# Tuning a minibinder against a Nitrospirota DUF5069 protein

The starting design is a small helical binder of 64 residues that lays two helices and its C-terminal tail against a DUF5069 domain-containing protein from Nitrospirota.

Target sequence: MAETARSLKLPRPQDQLAGCAWLPRFAEKARRFLDQQLPFIYRAAFGSRLGIDGAFLRHFSLTIDQFLAAVRRSVDDAALAKWFLAHPTVTSERIAEWNRRAALLGTKGHPGYLTRHLLKWVFYPKSVVTPVNSLFEAIEQDER

Starting binder: GFDDPKEAMRAILKKLSEKDRRRVLKFLAKEAGLDPNIPVTDENIEKVINSFSDETLSQFLFLK

Predicted structure:
């Protein structure tokens, strides 16, 4: 069996940079997007207003173009974190609120519930064999 | 890609089985304050989808 080029190891959704969940994953997706190495399933949703990337950007009043430019300029995660923390909209309070809201995505009464509850087998097919209660859990299980 | 929430929902509903389409439409109709047992027709699907703003409908969807 040939070594698969489909193997993709992204940071877990809950992994943090600058104390902020999702940021390491979003940054790595951005790097692969810029290098034309992000697989189609991720590239189609990258930066989309219908996904967690879009929710992240809206929460911090950032645009996908600002994020991509920052990732392109940053030699490493420390440089990206410095850029992120320099924005007035990125405060410790806003980061804490994001971490709380993001962890609840897909749970009952929270955004993403329809997707996790009724459409999990469409978007996270490898997670259907294991109960998950959030989008973060569904993503992690789907990527095992 | 998936930047238009109404088009994304239309595409999802079109690809679902009839059983799953009914489940999703029931959920959306209930959230819209409409009859959750509304008949599954193209007209009623449009009625339910268009009862939401783009912002509200996008809150039901989150992609990885």
């Amino acid at each position: 069996m040939a070594e698969t080029a489909r193997s993709l190891k992204l940071p877990r959704p809950q992994d943090q940079l600058a104390g902020c969940a999702w940021l390491p994953r979003f940054a790595e997706k951005a790097r692969r997007f810029l290098d034309q190495q992000l697989p189609f399933i991720y590239r189609a949703a990258f930066g989309s207003r219908l996904g967690i990337d879009g929710a992240f950007l809206r929460h911090f009043s950032l645009t996908i173009d600002q994020f991509l430019a920052a990732v392109r300029r940053s030699v490493d995660d420390a440089a990206l974190a410095k850029w992120f923390l320099a924005h007035p909209t990125v405060t410790s309070e806003r980061i804490a609120e994001w971490n709380r809201r993001a962890a609840l995505l897909g749970t009952k009464g929270h955004p993403g519930y329809l997707t996790r509850h009724l459409l999990k087998w469409v978007f996270y097919p490898k997670s259907v064999v294991t109960p998950v209660n959030s989008l973060f859990e569904a993503i992690e299980q789907d990527e095992r | 890609g998936f930047d238009d929430p109404k088009e994304a929902m239309r595409a999802i509903l079109k690809k679902l089985s009839e059983k799953d389409r009914r489940r999703v439409l029931k959920f959306l109709a209930k959230e819209a304050g409409l009859d959750p047992n509304i008949p599954v027709t193209d007209e009623n699907i449009e009625k339910v989808i268009n009862s939401f703003s783009d912002e509200t409908l996008s809150q039901f969807l989150f992609l990885k």

The binder's I12, L16, V24 and F27 rest on a largely hydrophobic stretch of the target, from Y113 to F123, while its N-terminus hydrogen bonds to target S48 and R49. In the tail, F62 sits among target I52, L105, P111 and L135, and K64 forms a salt bridge with target D142.

Every structure and effect described here comes from a computer prediction, not an experiment. Each design mutates the baseline, the best binder so far.

## The first helices and their neighbours

What happens with A to H at position 8, F to L at 27 and L to N at 61? The design ranks worse, and the model cannot place it reliably. F27, in helix 2, packs on target Y113 and L114 in the baseline, while A8 and L61 only graze the target. Losing the ring may matter, but the three mutations cannot be separated.

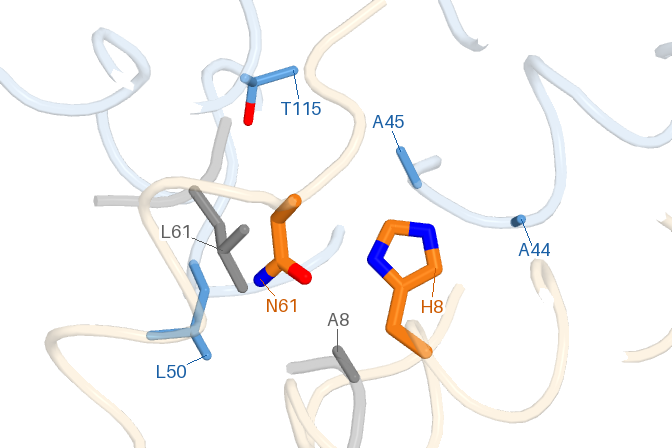
L to N at 61 and A to H at 8 near target A44, A45, L50 and T115, with old side chains gray, new ones orange and target residues blue. Here and below, any dashes link polar atoms that lie close in one sampled model; some don't hold up in repeat predictions, and the text doesn't count them.

How about F to Y at position 2 with Q to E at 59? The ranking is essentially unchanged, so the baseline stays. Like the glutamine, E59 touches target P111 and makes a backbone hydrogen bond with G112. Position 2 gives up its backbone bond to target S48.

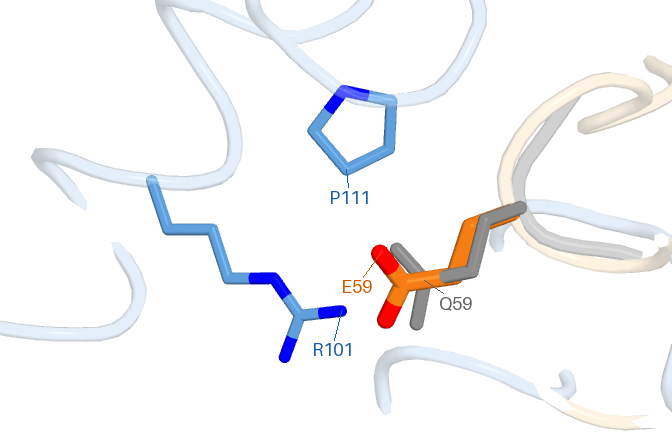
Q to E at 59, with target R101 and P111.

And F to Y at position 2 with K to H at 15? By the model, this design is far more likely to bind, and it becomes the baseline. K15, in helix 1, has no steady partner, but H15 packs on target F40, plausibly ring against ring. Y2 only brushes the target. The binder shifts, bringing its A8 and M9 onto target L50 and taking its I12 and L16 off L119. The histidine is a tempting explanation, though it is never tested alone.

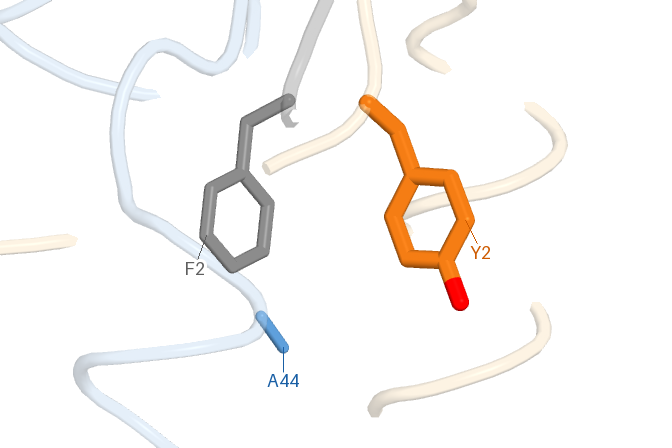
F to Y at 2 near target A44, with the old binder overlaid on the new pose.

## Helix 4 and the tail

What does F to L at position 60 do? It ranks better and is carried forward. Both residues make the same backbone hydrogen bond to target T115. The gains lie elsewhere: binder F62 picks up target I52 and L105, and H15 reaches I41, although some bonds to target R49 are lost. The smaller side chain may let the tail settle more snugly.

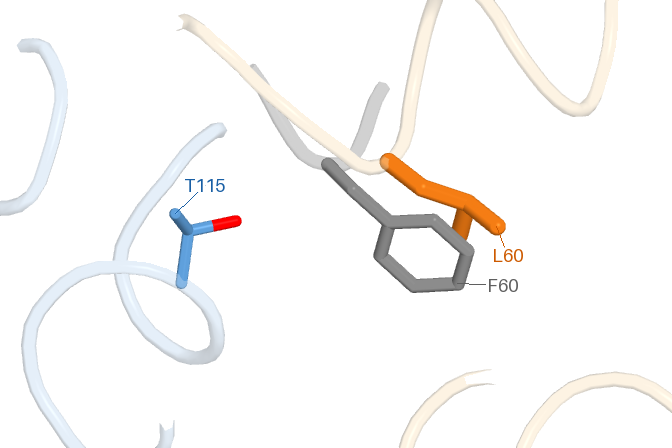
F to L at 60, beside target T115.

Next door, what about Q to D at position 59? The design ranks far worse. In this baseline Q59 only skims target R58, and the aspartate version has no dependable pose, so the contacts do not explain the drop.

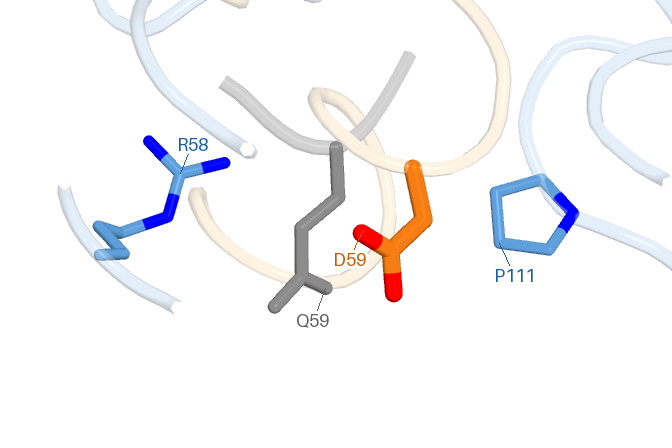
Q to D at 59, with target R58 and P111.

How does the binder respond to L to K at position 57 and K to M at 64? It becomes far less likely to bind, by the model, which finds no convincing placement. L57 normally packs on target L50, and K64 lies against target Y42, Y124 and I139 while pairing with D142. One mutation puts charge on a hydrophobic contact and the other removes a salt bridge, so either could be responsible.

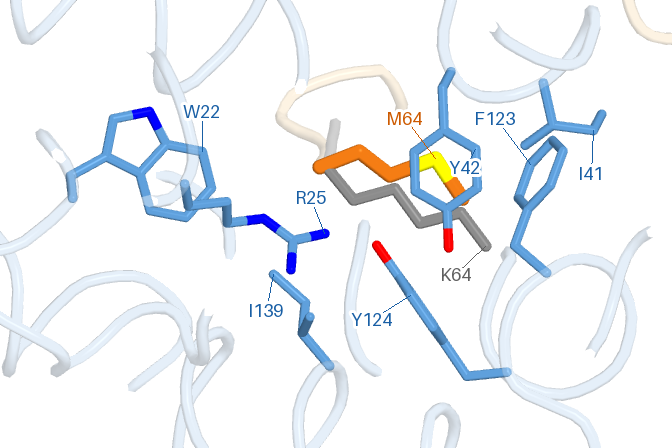
K to M at 64, among target W22, R25, I41, Y42, F123, Y124 and I139.

What comes of F to M at position 62? This single mutation ranks far worse. Methionine still touches target I52, L105, P111 and G112, but it loses L135 and the backbone hydrogen bonds to L50 and Y124. A broad, rigid ring seems to fill this pocket and position the tail better than a flexible chain does.

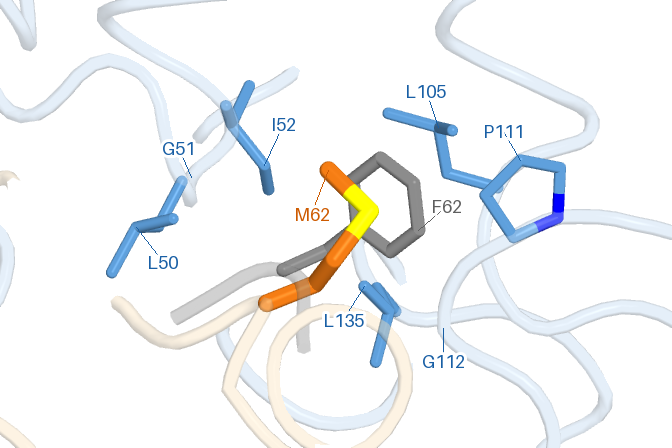
F to M at 62, surrounded by target L50, G51, I52, L105, P111, G112 and L135.

## The faces of helices 1 and 2

What if two aromatics go in, A to Y at position 11 and D to F at 20? The result ranks far worse, with no trustworthy pose. In the baseline, A11 sits at the edge of target F40 and D20 rests on V122. There may be too little room for a ring at one or both sites.

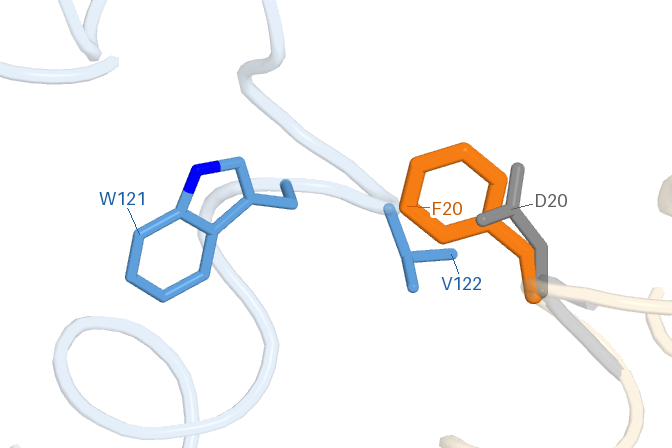
D to F at 20 near target W121 and V122, with the variant overlaid on the earlier pose.

And A to F at position 8, on its own? The model rates it far less likely to bind. Alanine touches target L50, and phenylalanine adds A44 and F123. However, binder P5, M9 and I12 lose their packing on target R49, L50 and A44, respectively. The ring may wedge helix 1 away, so more contact at one position need not help the whole interface.

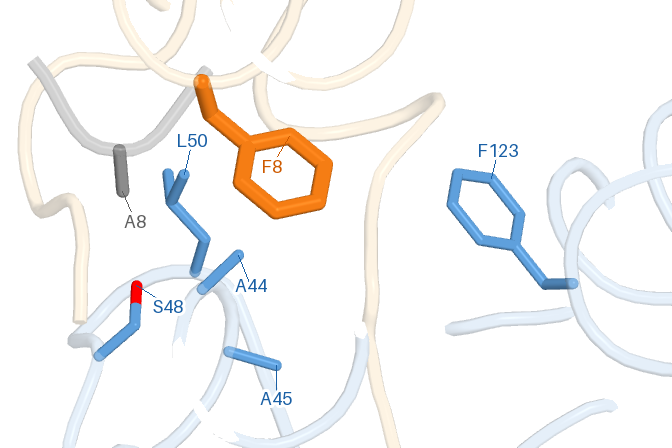
A to F at 8, with target A44, A45, S48, L50 and F123.

Where do V to N at position 24, D to E at 54 and F to L at 62 lead? To a far worse ranking and an uncertain pose. D54 hardly meets the target, but V24 packs on target V122 and F123, poor company for a polar asparagine. The ring at 62 also goes, leaving two plausible causes.

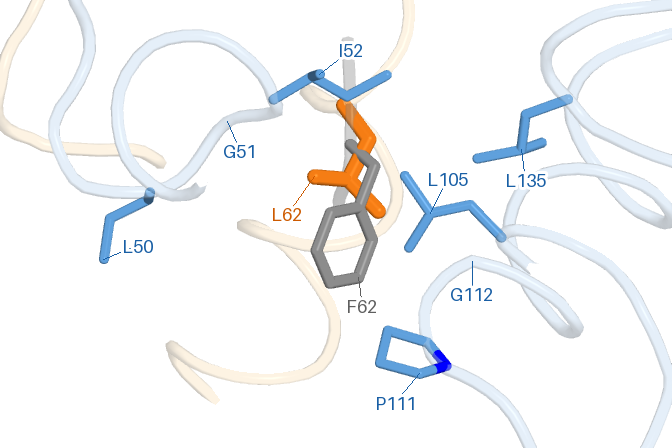
F to L at 62, among target L50, G51, I52, L105, P111, G112 and L135.

What about R to V at position 23 with V to L at 24? This design ranks worse. Both helix 2 positions now touch target W121, but both lose V122, and position 24 also loses F123. Helix 1 gives up contacts with target L50 too. The new pair is hydrophobic, but its shape apparently fits less well.

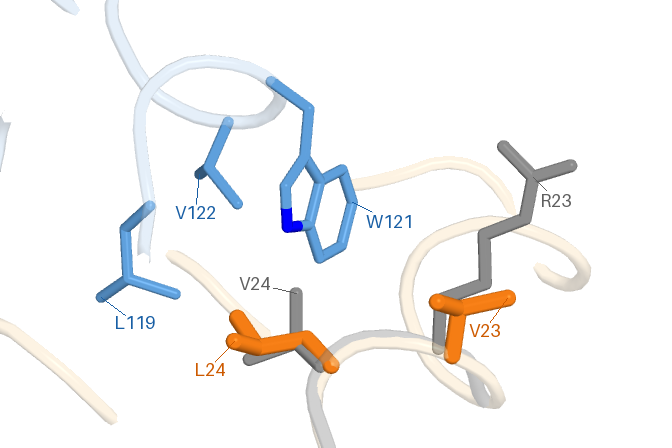
V to L at 24 and R to V at 23 near target L119, W121 and V122, with the old binder overlaid on the new pose.

## The two ends of the chain

How does D to N at position 3 fare? It ranks far worse. The asparagine packs on target R49, which the aspartate only brushes, but binder E55 loses its salt bridge to that arginine and A8 leaves target L50. Those losses may outweigh the new contact in this pose.

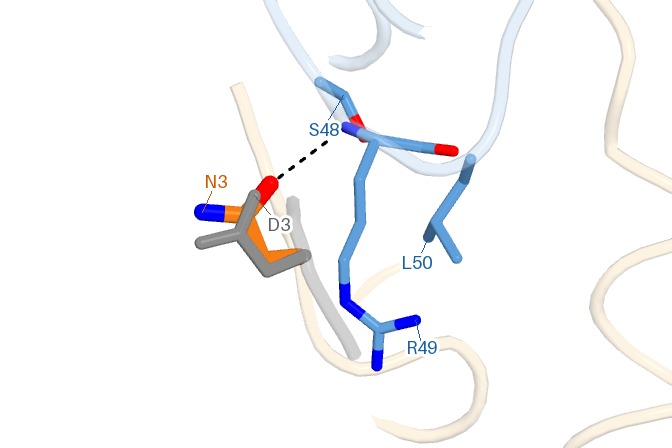
D to N at 3 near target S48, R49 and L50, with the old binder overlaid on the new pose.

What follows from F to L at position 62 and L to N at 63? By the model, binding is far less likely, and no pose is reliable. The baseline's L63 packs on target A45, L50 and F123, with backbone bonds to L50 and I52. Making it polar while shrinking its neighbour probably undermines the tail's hydrophobic hold.

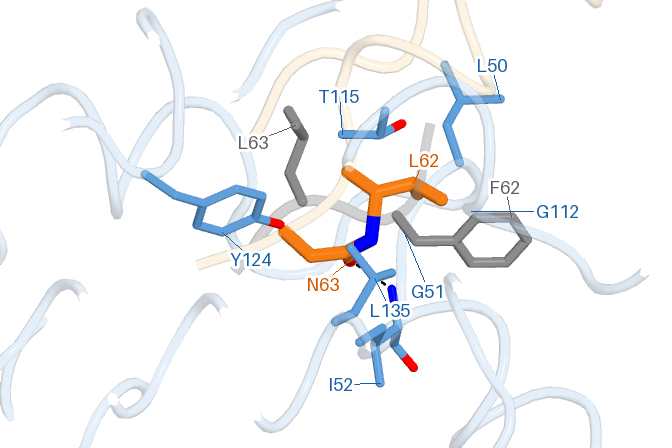
F to L at 62 and L to N at 63, with target L50, G51, I52, G112, T115, Y124 and L135.

And what of D to N at position 3, F to V at 27 and Q to D at 59 together? The design ranks far better and becomes the baseline. The binder shifts, and D59 hydrogen bonds to the backbone of target G112, Y113 and L114, as well as to T115. A short carboxylate suits the exposed backbone NH groups at the start of a helix, so it probably caps this one. N3 bonds to the backbone of target R49, and binder G1 and Y2 gain backbone bonds to target F46 and A44. V27 keeps target L118 but gives up the phenylalanine's contacts with L114 and L119.

The mutations at 3 and 59 each rank far worse alone. The smaller residue at 27 may allow a pose in which they help, but the gain can only be credited to the combination.

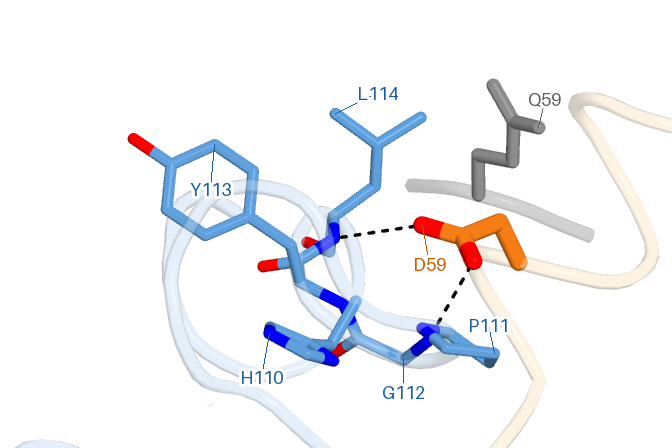
Q to D at 59 beside target H110, P111, G112, Y113 and L114, with the old binder overlaid on the new pose.

What is the effect of I to V at position 12 and L to D at 61? The ranking is far worse. V12 keeps target F123 but loses A44. D61 retains the backbone bond to target T115 and adds a hydrogen bond to S48. Meanwhile, the backbone bonds of binder G1 and Y2 disappear, which may cost more than the new bond supplies.

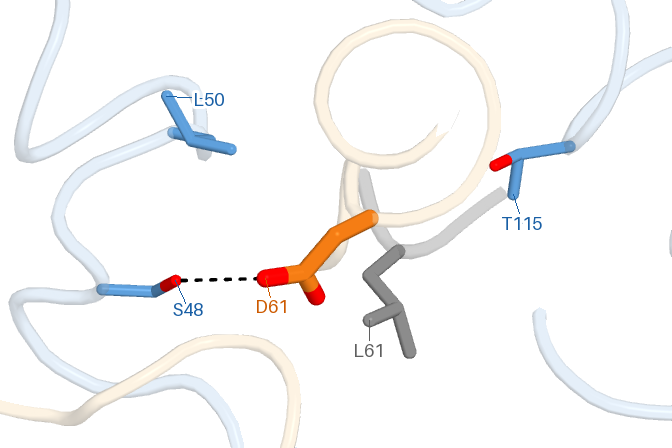
L to D at 61, with target S48, L50 and T115.

How about H to A at position 15, R to Y at 23 and D to L at 59? This design is far less likely to bind, by the model, and its pose shifts. A15 still touches target F40, and position 23 trades packing on target W121 for a hydrogen bond to the L118 backbone. L59 keeps only a backbone bond to target T115, since its side chain cannot hydrogen bond. Losing the cap is a likely contributor, though not an isolated one.

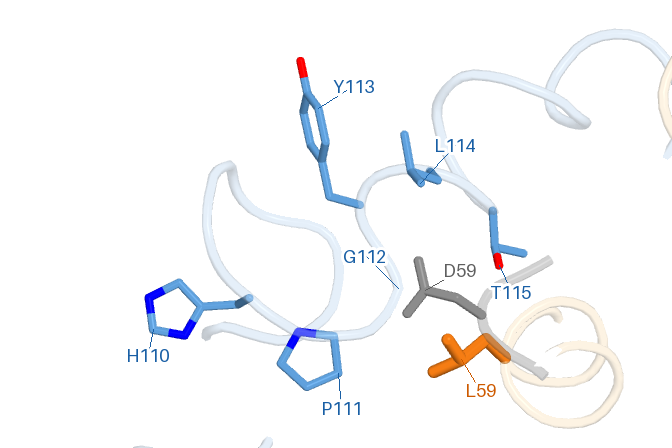
D to L at 59, with target H110, P111, G112, Y113, L114 and T115.

## What this target wants

The best design ranks far better than the start and has a confidently predicted interface. It carries Y2, N3, H15, V27, D59 and L60.

Final binder: GYNDPKEAMRAILKHLSEKDRRRVLKVLAKEAGLDPNIPVTDENIEKVINSFSDETLSDLLFLK

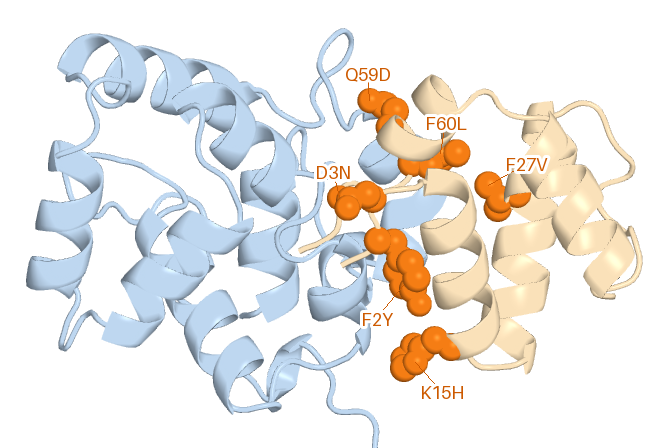
The final complex, with the target pale blue, the binder pale orange and side chains that differ from the start as orange spheres.

The predictions favor a well-seated tail, with phenylalanine at 62 in the pocket of target I52, P111 and L135, and leucine over phenylalanine at 60. They also support keeping a hydrophobic L63 against target F123 and a positive K64 beside D142, though these two are only changed alongside other positions.

On the helices, the favored design has H15 against target F40 and compact hydrophobic residues at 12, 24 and 27 along target L118 to F123. Aspartate at 59, bonded to the target backbone from G112 to T115, is favored as a package with N3 and V27.

The predictions argue against a bulky ring at 8, replacing the ring at 62, and introducing N3 or D59 alone. With less certainty, they also discourage paired aromatics at 11 and 20 and polar replacements for the hydrophobic residues at 24, 57, 61 and 63.